# Nanobody mutations against a thioredoxin domain-containing protein

The target is a thioredoxin domain-containing protein from Cytophagales.

Target sequence: MKVAERQRVHDVNDEQLRQLTHEHLKVFAKFTSENCDTCELLAPPFAKFSDDEEFKTILFVRLNSDENPVAKKIMQEKVAPFFVSYCQGRLLECDMLTTEVDVLSMLQRLQEFMPQTS

Starting nanobody, numbered sequentially: EVQLVESGGGLVQAGGSLRLSCAASGFTLGYYIVDWYRQAPGKQRVVVASIFLTGHTKYSNSVKGRFTISRDNAKNTVYLQMNSLKPEDTAVYYCAATEFDYYGEPTYEYWGQGTQVTVSS

This is the structural model for those sequences.
Amino acid sequence: MKVAERQRVHDVNDEQLRQLTHEHLKVFAKFTSENCDTCELLAPPFAKFSDDEEFKTILFVRLNSDENPVAKKIMQEKVAPFFVSYCQGRLLECDMLTTEVDVLSMLQRLQEFMPQTS
Amino acid sequence: EVQLVESGGGLVQAGGSLRLSCAASGFTLGYYIVDWYRQAPGKQRVVVASIFLTGHTKYSNSVKGRFTISRDNAKNTVYLQMNSLKPEDTAVYYCAATEFDYYGEPTYEYWGQGTQVTVSS
């Protein structure tokens, strides 16, 4: 298995996020900012989760909130690192998360979420 | 036609319990993020508990361990169980239901009228 095919964190902008949330059933997004030590701390575990077979059906994306006004608006008054889960284009939950355990917990709730069959 | 209505407030002694209800009619509450806010006299309205579409819950530090938010989709209702009440919990409590699109804009936002909780010492 090639390393490039297993690196599943995609750096995207607001317009690409809009498109991807409609094209993929489940999307897990990390919003970063400049001068964010916690963003750097969580980058390796975020990449590790994106390569995990358990989450192979989830699209992992990353946006720099300083360059993406929609991502910044979703954060409201909170700061990076900020995480958002989507299913069928619908925002399921979002929050600033500072630990690997909390990121994994949100990711697992996304994995377990039952899509609507209407 | 479309309504979000709080109930269950009242006067209670410190250390006591109350259960607030937030019932929706005219729309399906299970598709919304639901927050309980409270506004103490002379203070700004602040969020105390949230429940997301995934069922995950969040609490402010001031209520963590004492309050529990839950969702009953069959009854189209969200609850706030308030235990170990303190005088500083005295406030008008509001529920709010919000749907966000991928643009981060609230596409629909509904608020209840509020229910008074008074905790006597």

All structures and binding effects here are computed, and only experiments could confirm them.

1. Q: Is the nanobody predicted to hold the target more firmly with serine in place of Tyr31 and glycine in place of Lys58? A: No, less firmly, so the starting design remains the parent sequence. Ser31 trades packing against target Gln116 for a backbone hydrogen bond to target Arg90. Removing Lys58 relieves a like-charge pairing with target Lys78, but sacrifices a salt bridge to target Asp95. Either loss could matter.

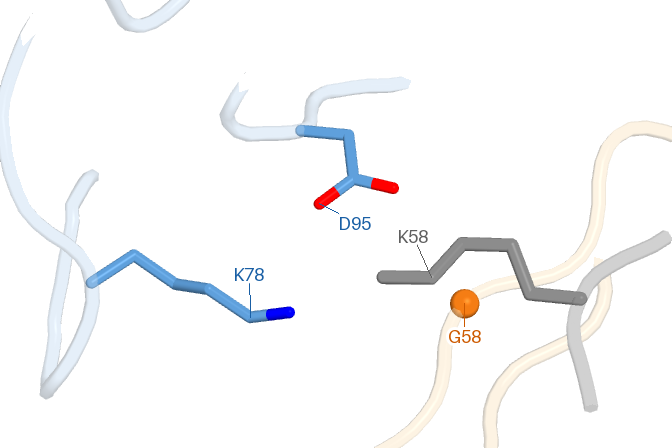
Glycine in place of Lys58 near target Lys78 and Asp95, with the old residue gray, the new one orange and the target's blue. The close-ups each come from a single predicted structure, whose polar contacts are dashed; the text follows the consensus of the predictions, so the two can differ.

2. Q: What do phenylalanine in place of Leu53 and tryptophan in place of His56 do to predicted binding? A: They weaken it greatly and are discarded. In the parent sequence, Leu53 rests against target Leu92 and Phe113, and His56 against target Glu93 and Arg109. The larger rings may not fit, but this candidate cannot be placed reliably enough to tell.

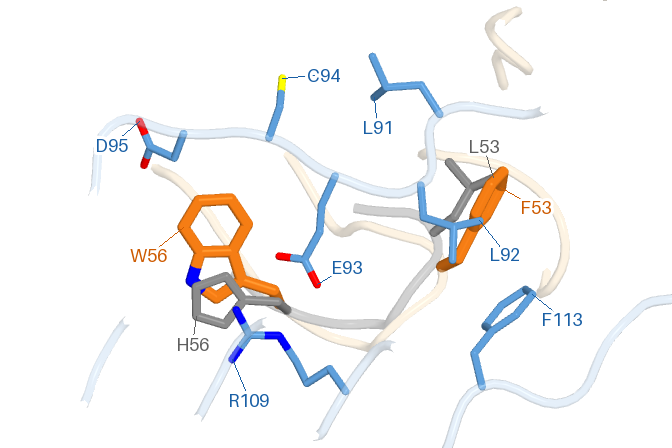
Phenylalanine in place of Leu53 and tryptophan in place of His56, with target Leu92, Glu93, Arg109 and Phe113.

3. Q: Does a candidate with tryptophan in place of Ile33, tyrosine in place of Lys58 and valine in place of Tyr102 show enhanced predicted affinity? A: No, diminished, and the parent sequence stands. Trp33 packs more fully against target Leu91 and Leu92. Val102 loses a hydrogen bond to target Arg18 but reaches target Leu17, Thr21 and Tyr86. Tyr58 finds no lasting partner, so the lost bridge to target Asp95 may help outweigh the added packing.

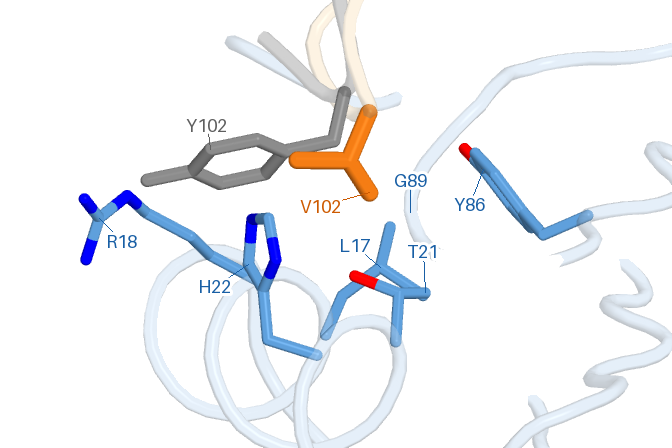
Valine in place of Tyr102, with target Leu17, Arg18, Thr21 and Tyr86.

4. Q: Would tryptophan in place of His56 and isoleucine in place of Tyr103 leave predicted binding unaffected? A: No, it would drop, so neither is kept. Trp56 retains target Glu93 but loses target Arg109. Ile103 lies against target Val70 and Ile74, without tyrosine's hydrogen bond to target Arg18. Since Trp56 allows a defined complex here, candidate 2's larger setback probably involves Phe53.

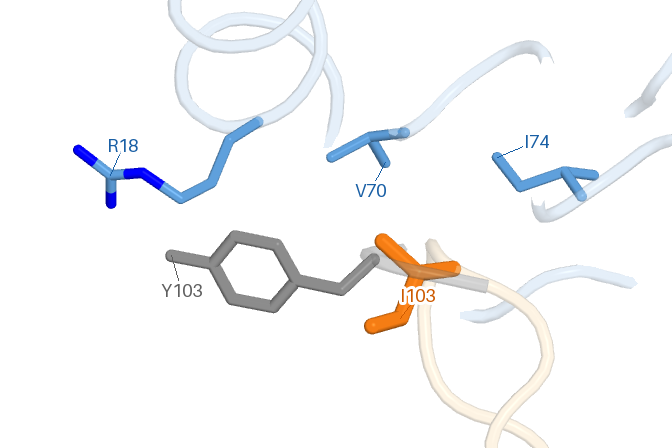
Isoleucine in place of Tyr103, with target Arg18, Val70 and Ile74.

5. Q: Is modelled binding enhanced by tyrosine in place of His56 and valine in place of Tyr103? A: No, it is essentially unaltered, and the parent sequence stays. Tyr56 keeps histidine's partners and adds a hydrogen bond to target Asp95. Val103 still touches target Val70 but gives up target Arg18. The gain and loss may cancel.

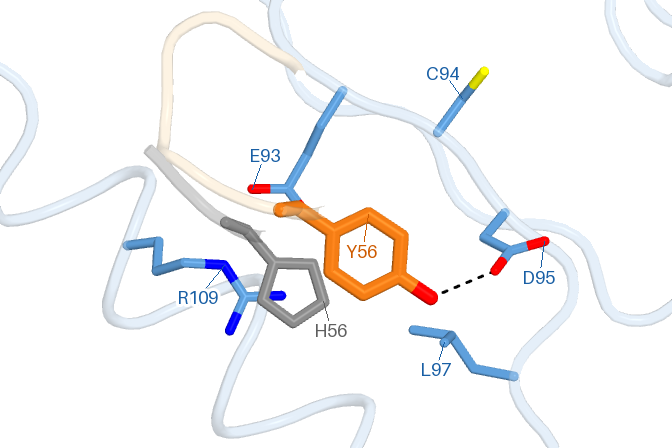
Tyrosine in place of His56, with target Glu93, Asp95 and Arg109.

6. Q: With leucine in place of Tyr31 and serine in place of Tyr103, would you expect a stronger or weaker binder? A: Stronger, by prediction, and this becomes the parent sequence. Leu31 only grazes target Gln116, while Ser103 exchanges target Arg18 and Val70 for a backbone hydrogen bond to target Lys73. Binder Ile33 gains packing with target Leu91, and binder Phe52 with target Leu92 and Cys94, although the bridge to target Asp95 disappears. Shedding two bulky rings may let the loops settle better.

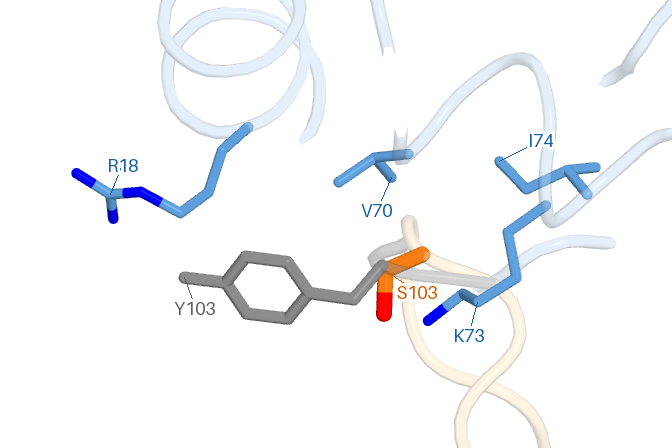
Serine in place of Tyr103, with target Arg18, Val70, Lys73 and Ile74.

7. Q: I'm curious: with asparagine in place of Thr54, tyrosine in place of His56 and leucine in place of Tyr102, is the target predicted to be held more firmly? A: No, far less firmly, and all three are dropped. The nanobody shifts. Asn54 preserves the hydrogen bond to target Glu93, but Tyr56 lacks those that histidine now makes to target Asp95 and Arg109. Leu102 moves toward target His22 and Arg90, losing backbone bonds to target Tyr86 and Gly89. Tyr56 is tolerated in candidate 5, which casts suspicion on the other two mutations.

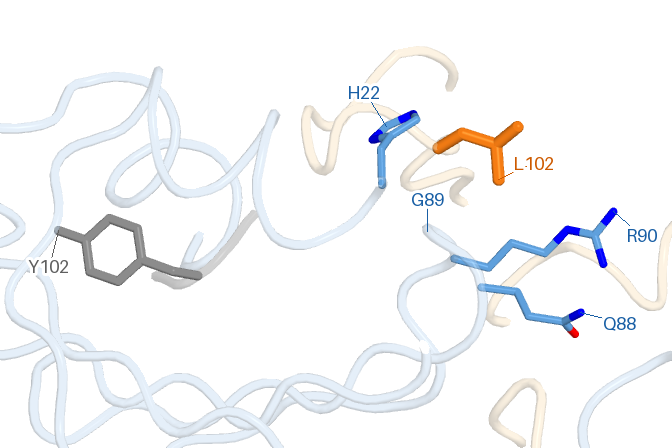
Leucine in place of Tyr102 near target His22, Gly89 and Arg90, with the old binder overlaid on the new pose.

8. Q: What happens to computed binding with leucine in place of Ile33, tryptophan in place of Leu53 and arginine in place of His56? A: It weakens sharply, so the parent sequence is retained. Trp53 sits by target Arg90, whereas leucine touched target Phe113. Leu33 loses target Leu91, Arg56 loses histidine's hydrogen bonds, and binder Phe52 disengages as the nanobody moves. Crowding at position 53 and repulsion between Arg56 and target Arg109 are both plausible causes.

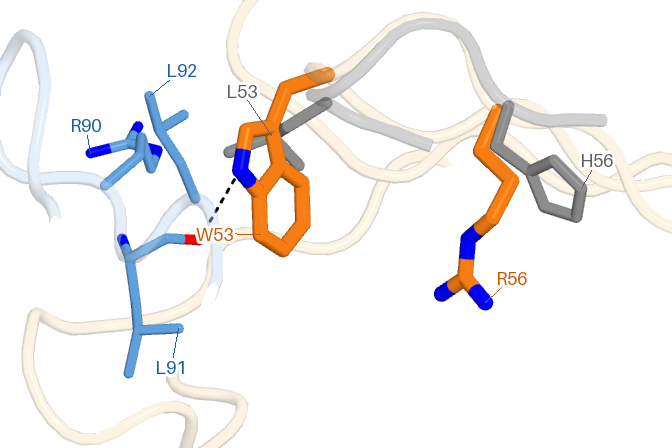
Tryptophan in place of Leu53 and arginine in place of His56, with target Arg90, Leu91 and Leu92 and the old binder overlaid on the new pose.

9. Q: Is it true that lysine in place of Phe52 and glutamine in place of Glu99 leave predicted binding unaffected? A: No, it drops, and neither carries forward. Phenylalanine spans target Leu92, Glu93 and Cys94, while lysine contacts only the glutamate. Neutral Gln99 gives up both the salt bridge and the packing with target Arg90. Together they probably loosen the grip on this strand.

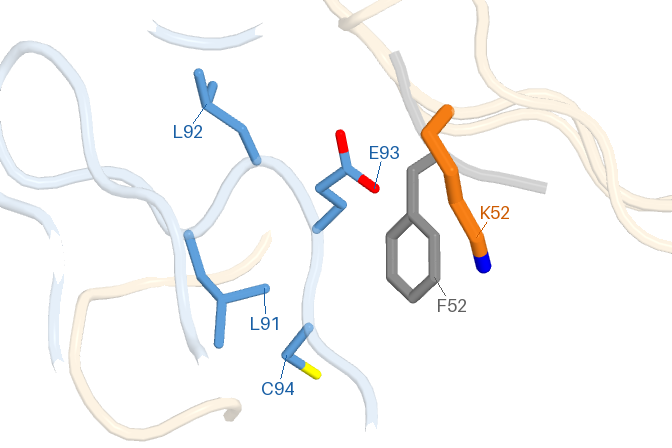
Lysine in place of Phe52, with target Leu92, Glu93 and Cys94.

10. Q: Is predicted binding enhanced by asparagine in place of Leu31 and arginine in place of Tyr59? A: No, it is about the same, and the parent sequence stands. Asn31 gains a backbone hydrogen bond to target Arg90, while Arg59 loses one to target Lys78. Elsewhere, target Asp95 swaps a hydrogen bond with binder His56 for a salt bridge with binder Lys58. These exchanges appear to balance.

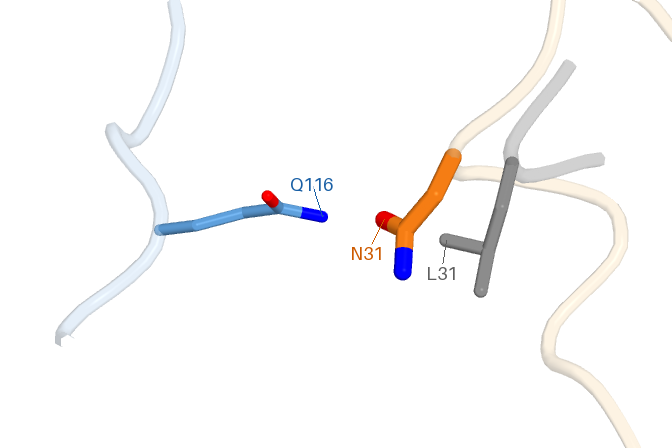
Asparagine in place of Leu31, with target Gln116.

11. Q: Does a candidate with tyrosine in place of Thr57, glutamine in place of Tyr102 and threonine in place of Ser103 show enhanced computed affinity? A: No, diminished, so it is set aside. Tyr57 makes no stable contact. Gln102 keeps the backbone bonds but loses target Leu17, which probably suits an aromatic ring better than a polar amide. Thr103 touches target Val70 instead of bonding to target Lys73.

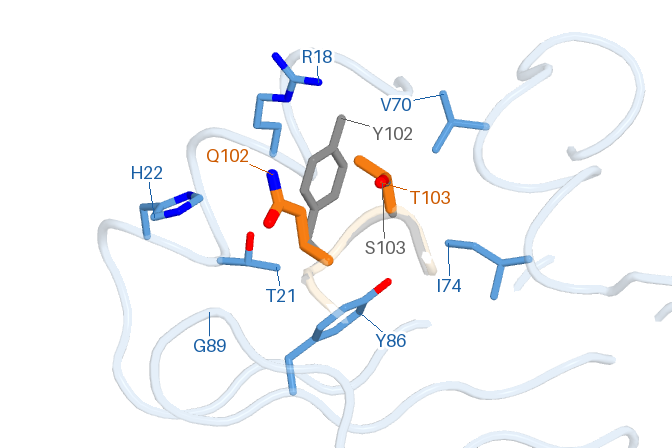
Glutamine in place of Tyr102 and threonine in place of Ser103, with target Arg18, Thr21, Val70 and Tyr86.

12. Q: Given serine in place of Leu31 and proline in place of Leu53, would you expect a stronger or weaker binder? A: Stronger, as modelled, and both enter the parent sequence. Ser31, like leucine, only brushes the target. Pro53 keeps target Phe113 and adds target Leu92; its compact ring may suit this hydrophobic patch while stiffening the loop. Binder Lys58 regains its bridge to target Asp95, though binder Ile33 and Phe52 lose some packing. Neither mutation can take sole credit.

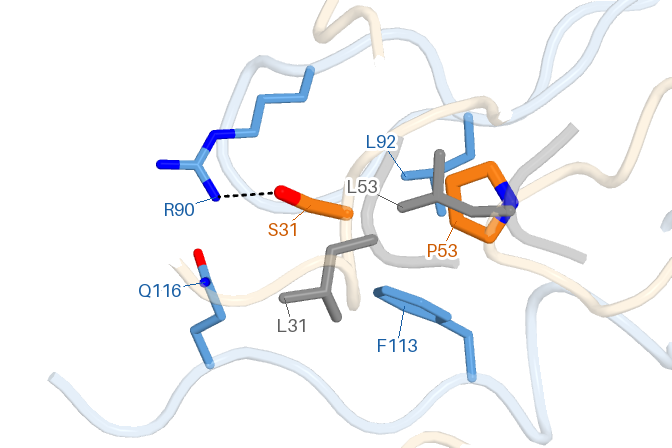
Proline in place of Leu53 and serine in place of Leu31, with target Arg90, Leu92, Phe113 and Gln116.

13. Q: Is the target predicted to be bound more firmly with histidine in place of Phe52, phenylalanine in place of Thr54 and glutamine in place of Tyr102? A: No, much less firmly, and none is kept. His52 loses its packing with target Glu93, and Phe54 lacks the hydroxyl to bond to that residue. Phe54 covers target Leu92 and Phe113 while binder Pro53 loses both, suggesting competition for space. Gln102 gives up target Leu17, His22 and Val70.

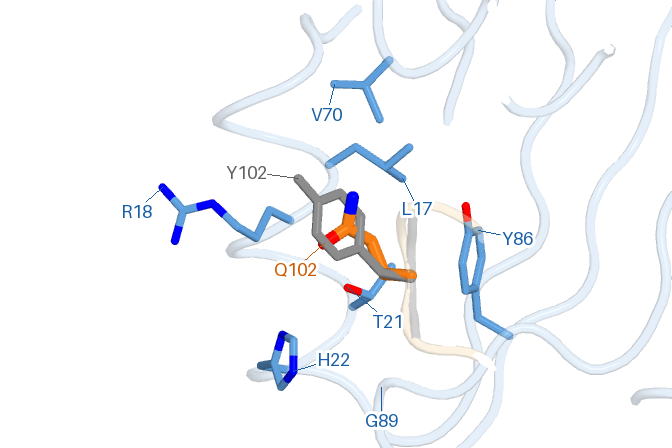
Glutamine in place of Tyr102, with target Leu17, Arg18, His22, Val70 and Tyr86.

14. Q: What do asparagine in place of His56, leucine in place of Glu99 and tryptophan in place of Tyr102 do to predicted binding? A: They strengthen it, giving a new parent sequence. Asn56 stays against target Arg109 and adds a hydrogen bond to target Glu93. Leu99 forfeits the salt bridge but still lies along target Arg90, which gains a hydrogen bond with binder Thr107. Trp102 preserves the backbone bonds and extends to target Asp14. The broader ring and new hydrogen bonds may together repay the lost charge pair.

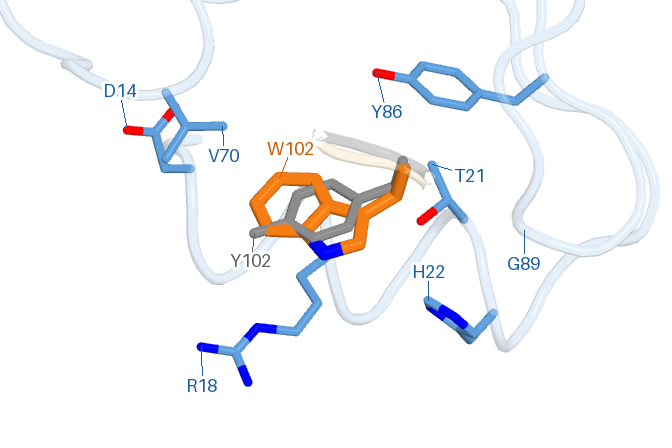
Tryptophan in place of Tyr102, with target Asp14, Arg18, His22, Val70 and Tyr86.

15. Q: Does a candidate with phenylalanine in place of Ser31, tyrosine in place of Ser103 and valine in place of Thr107 show enhanced predicted affinity? A: No, diminished, and the parent sequence stays. Phe31 gains broad packing, including target Leu92, Phe113 and Gln116, while Tyr103 remains as peripheral as serine. Val107 cannot hydrogen-bond to target Arg90. That loss may contribute, but the contacts do not fully explain the decline.

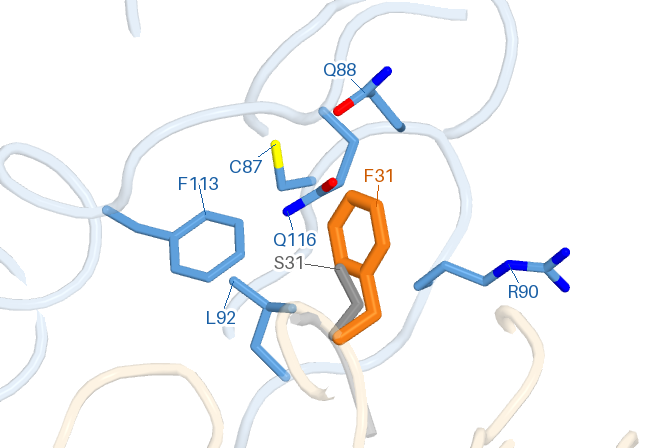
Phenylalanine in place of Ser31, with target Arg90, Leu92, Phe113 and Gln116.

16. Q: Would glutamine in place of Pro53 and lysine in place of Thr54 leave modelled binding unaffected? A: No, it would fall steeply, so both are rejected. Gln53 bonds to the backbone of target Leu92 but abandons the hydrophobic packing. Lys54 bridges to target Asp95, giving up threonine's contacts with target Leu92, Glu93 and Arg109. Binder Phe52 and Asn56 also lose their partners, so the new polar links apparently cannot replace the loop's close fit.

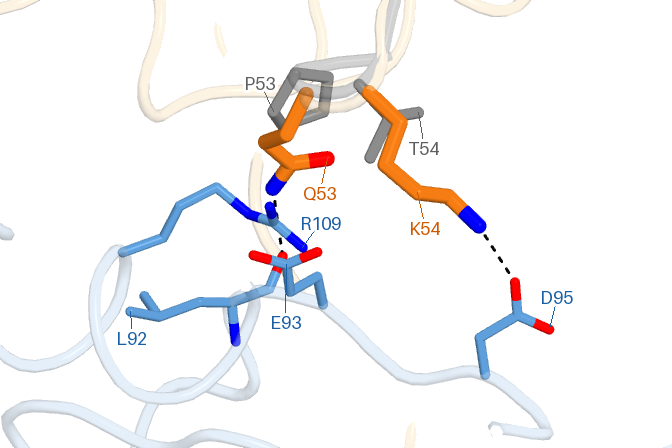
Glutamine in place of Pro53 and lysine in place of Thr54 near target Leu92, Glu93, Asp95 and Arg109, with the old binder overlaid on the new pose.

The best design is candidate 14, which inherits mutations from candidates 6 and 12 and is predicted to bind far better than the start. Its new residues are Ser31, Pro53, Asn56, Leu99, Trp102 and Ser103.

Final sequence: EVQLVESGGGLVQAGGSLRLSCAASGFTLGSYIVDWYRQAPGKQRVVVASIFPTGNTKYSNSVKGRFTISRDNAKNTVYLQMNSLKPEDTAVYYCAATLFDWSGEPTYEYWGQGTQVTVSS

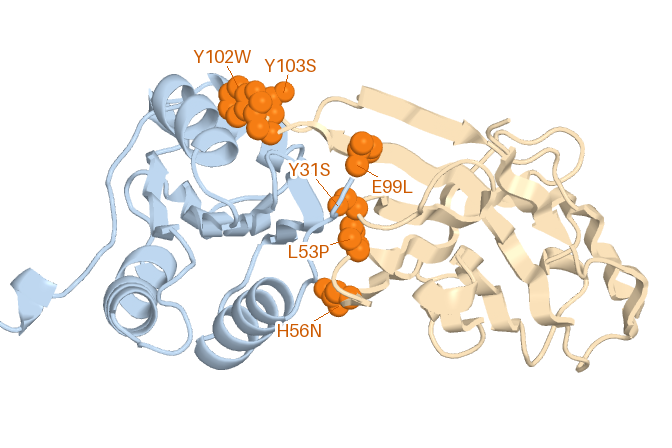
The final complex, with the target pale blue, the binder pale orange and side chains that differ from the start as orange spheres.

Because every candidate combines mutations, preferences at single positions are inferences. Along the target strand from Arg90 to Asp95, the predictions favor a closely fitting CDR2: phenylalanine at 52, a compact nonpolar residue such as proline at 53, and small hydrogen-bonding residues, Thr54 and Asn56, facing target Glu93. Binder Lys58 supplies a positive charge for target Asp95.

In CDR3, they favor a large aromatic at 102 against the target helix around Leu17 and Arg18, with backbone bonds to target Tyr86 and Gly89. Binder Phe100 pairs its backbone with target Leu91, binder Glu105 bridges to target Lys73, and binder Leu99 and Thr107 engage target Arg90 without needing a charge.

The predictions disfavor candidates with aromatics or glutamine at binder position 53, glutamine at 102, or replacements for Phe52, Thr54 or Lys58. Serine suffices at 31 and 103, and adding bulk for extra contact does not by itself promise better predicted binding.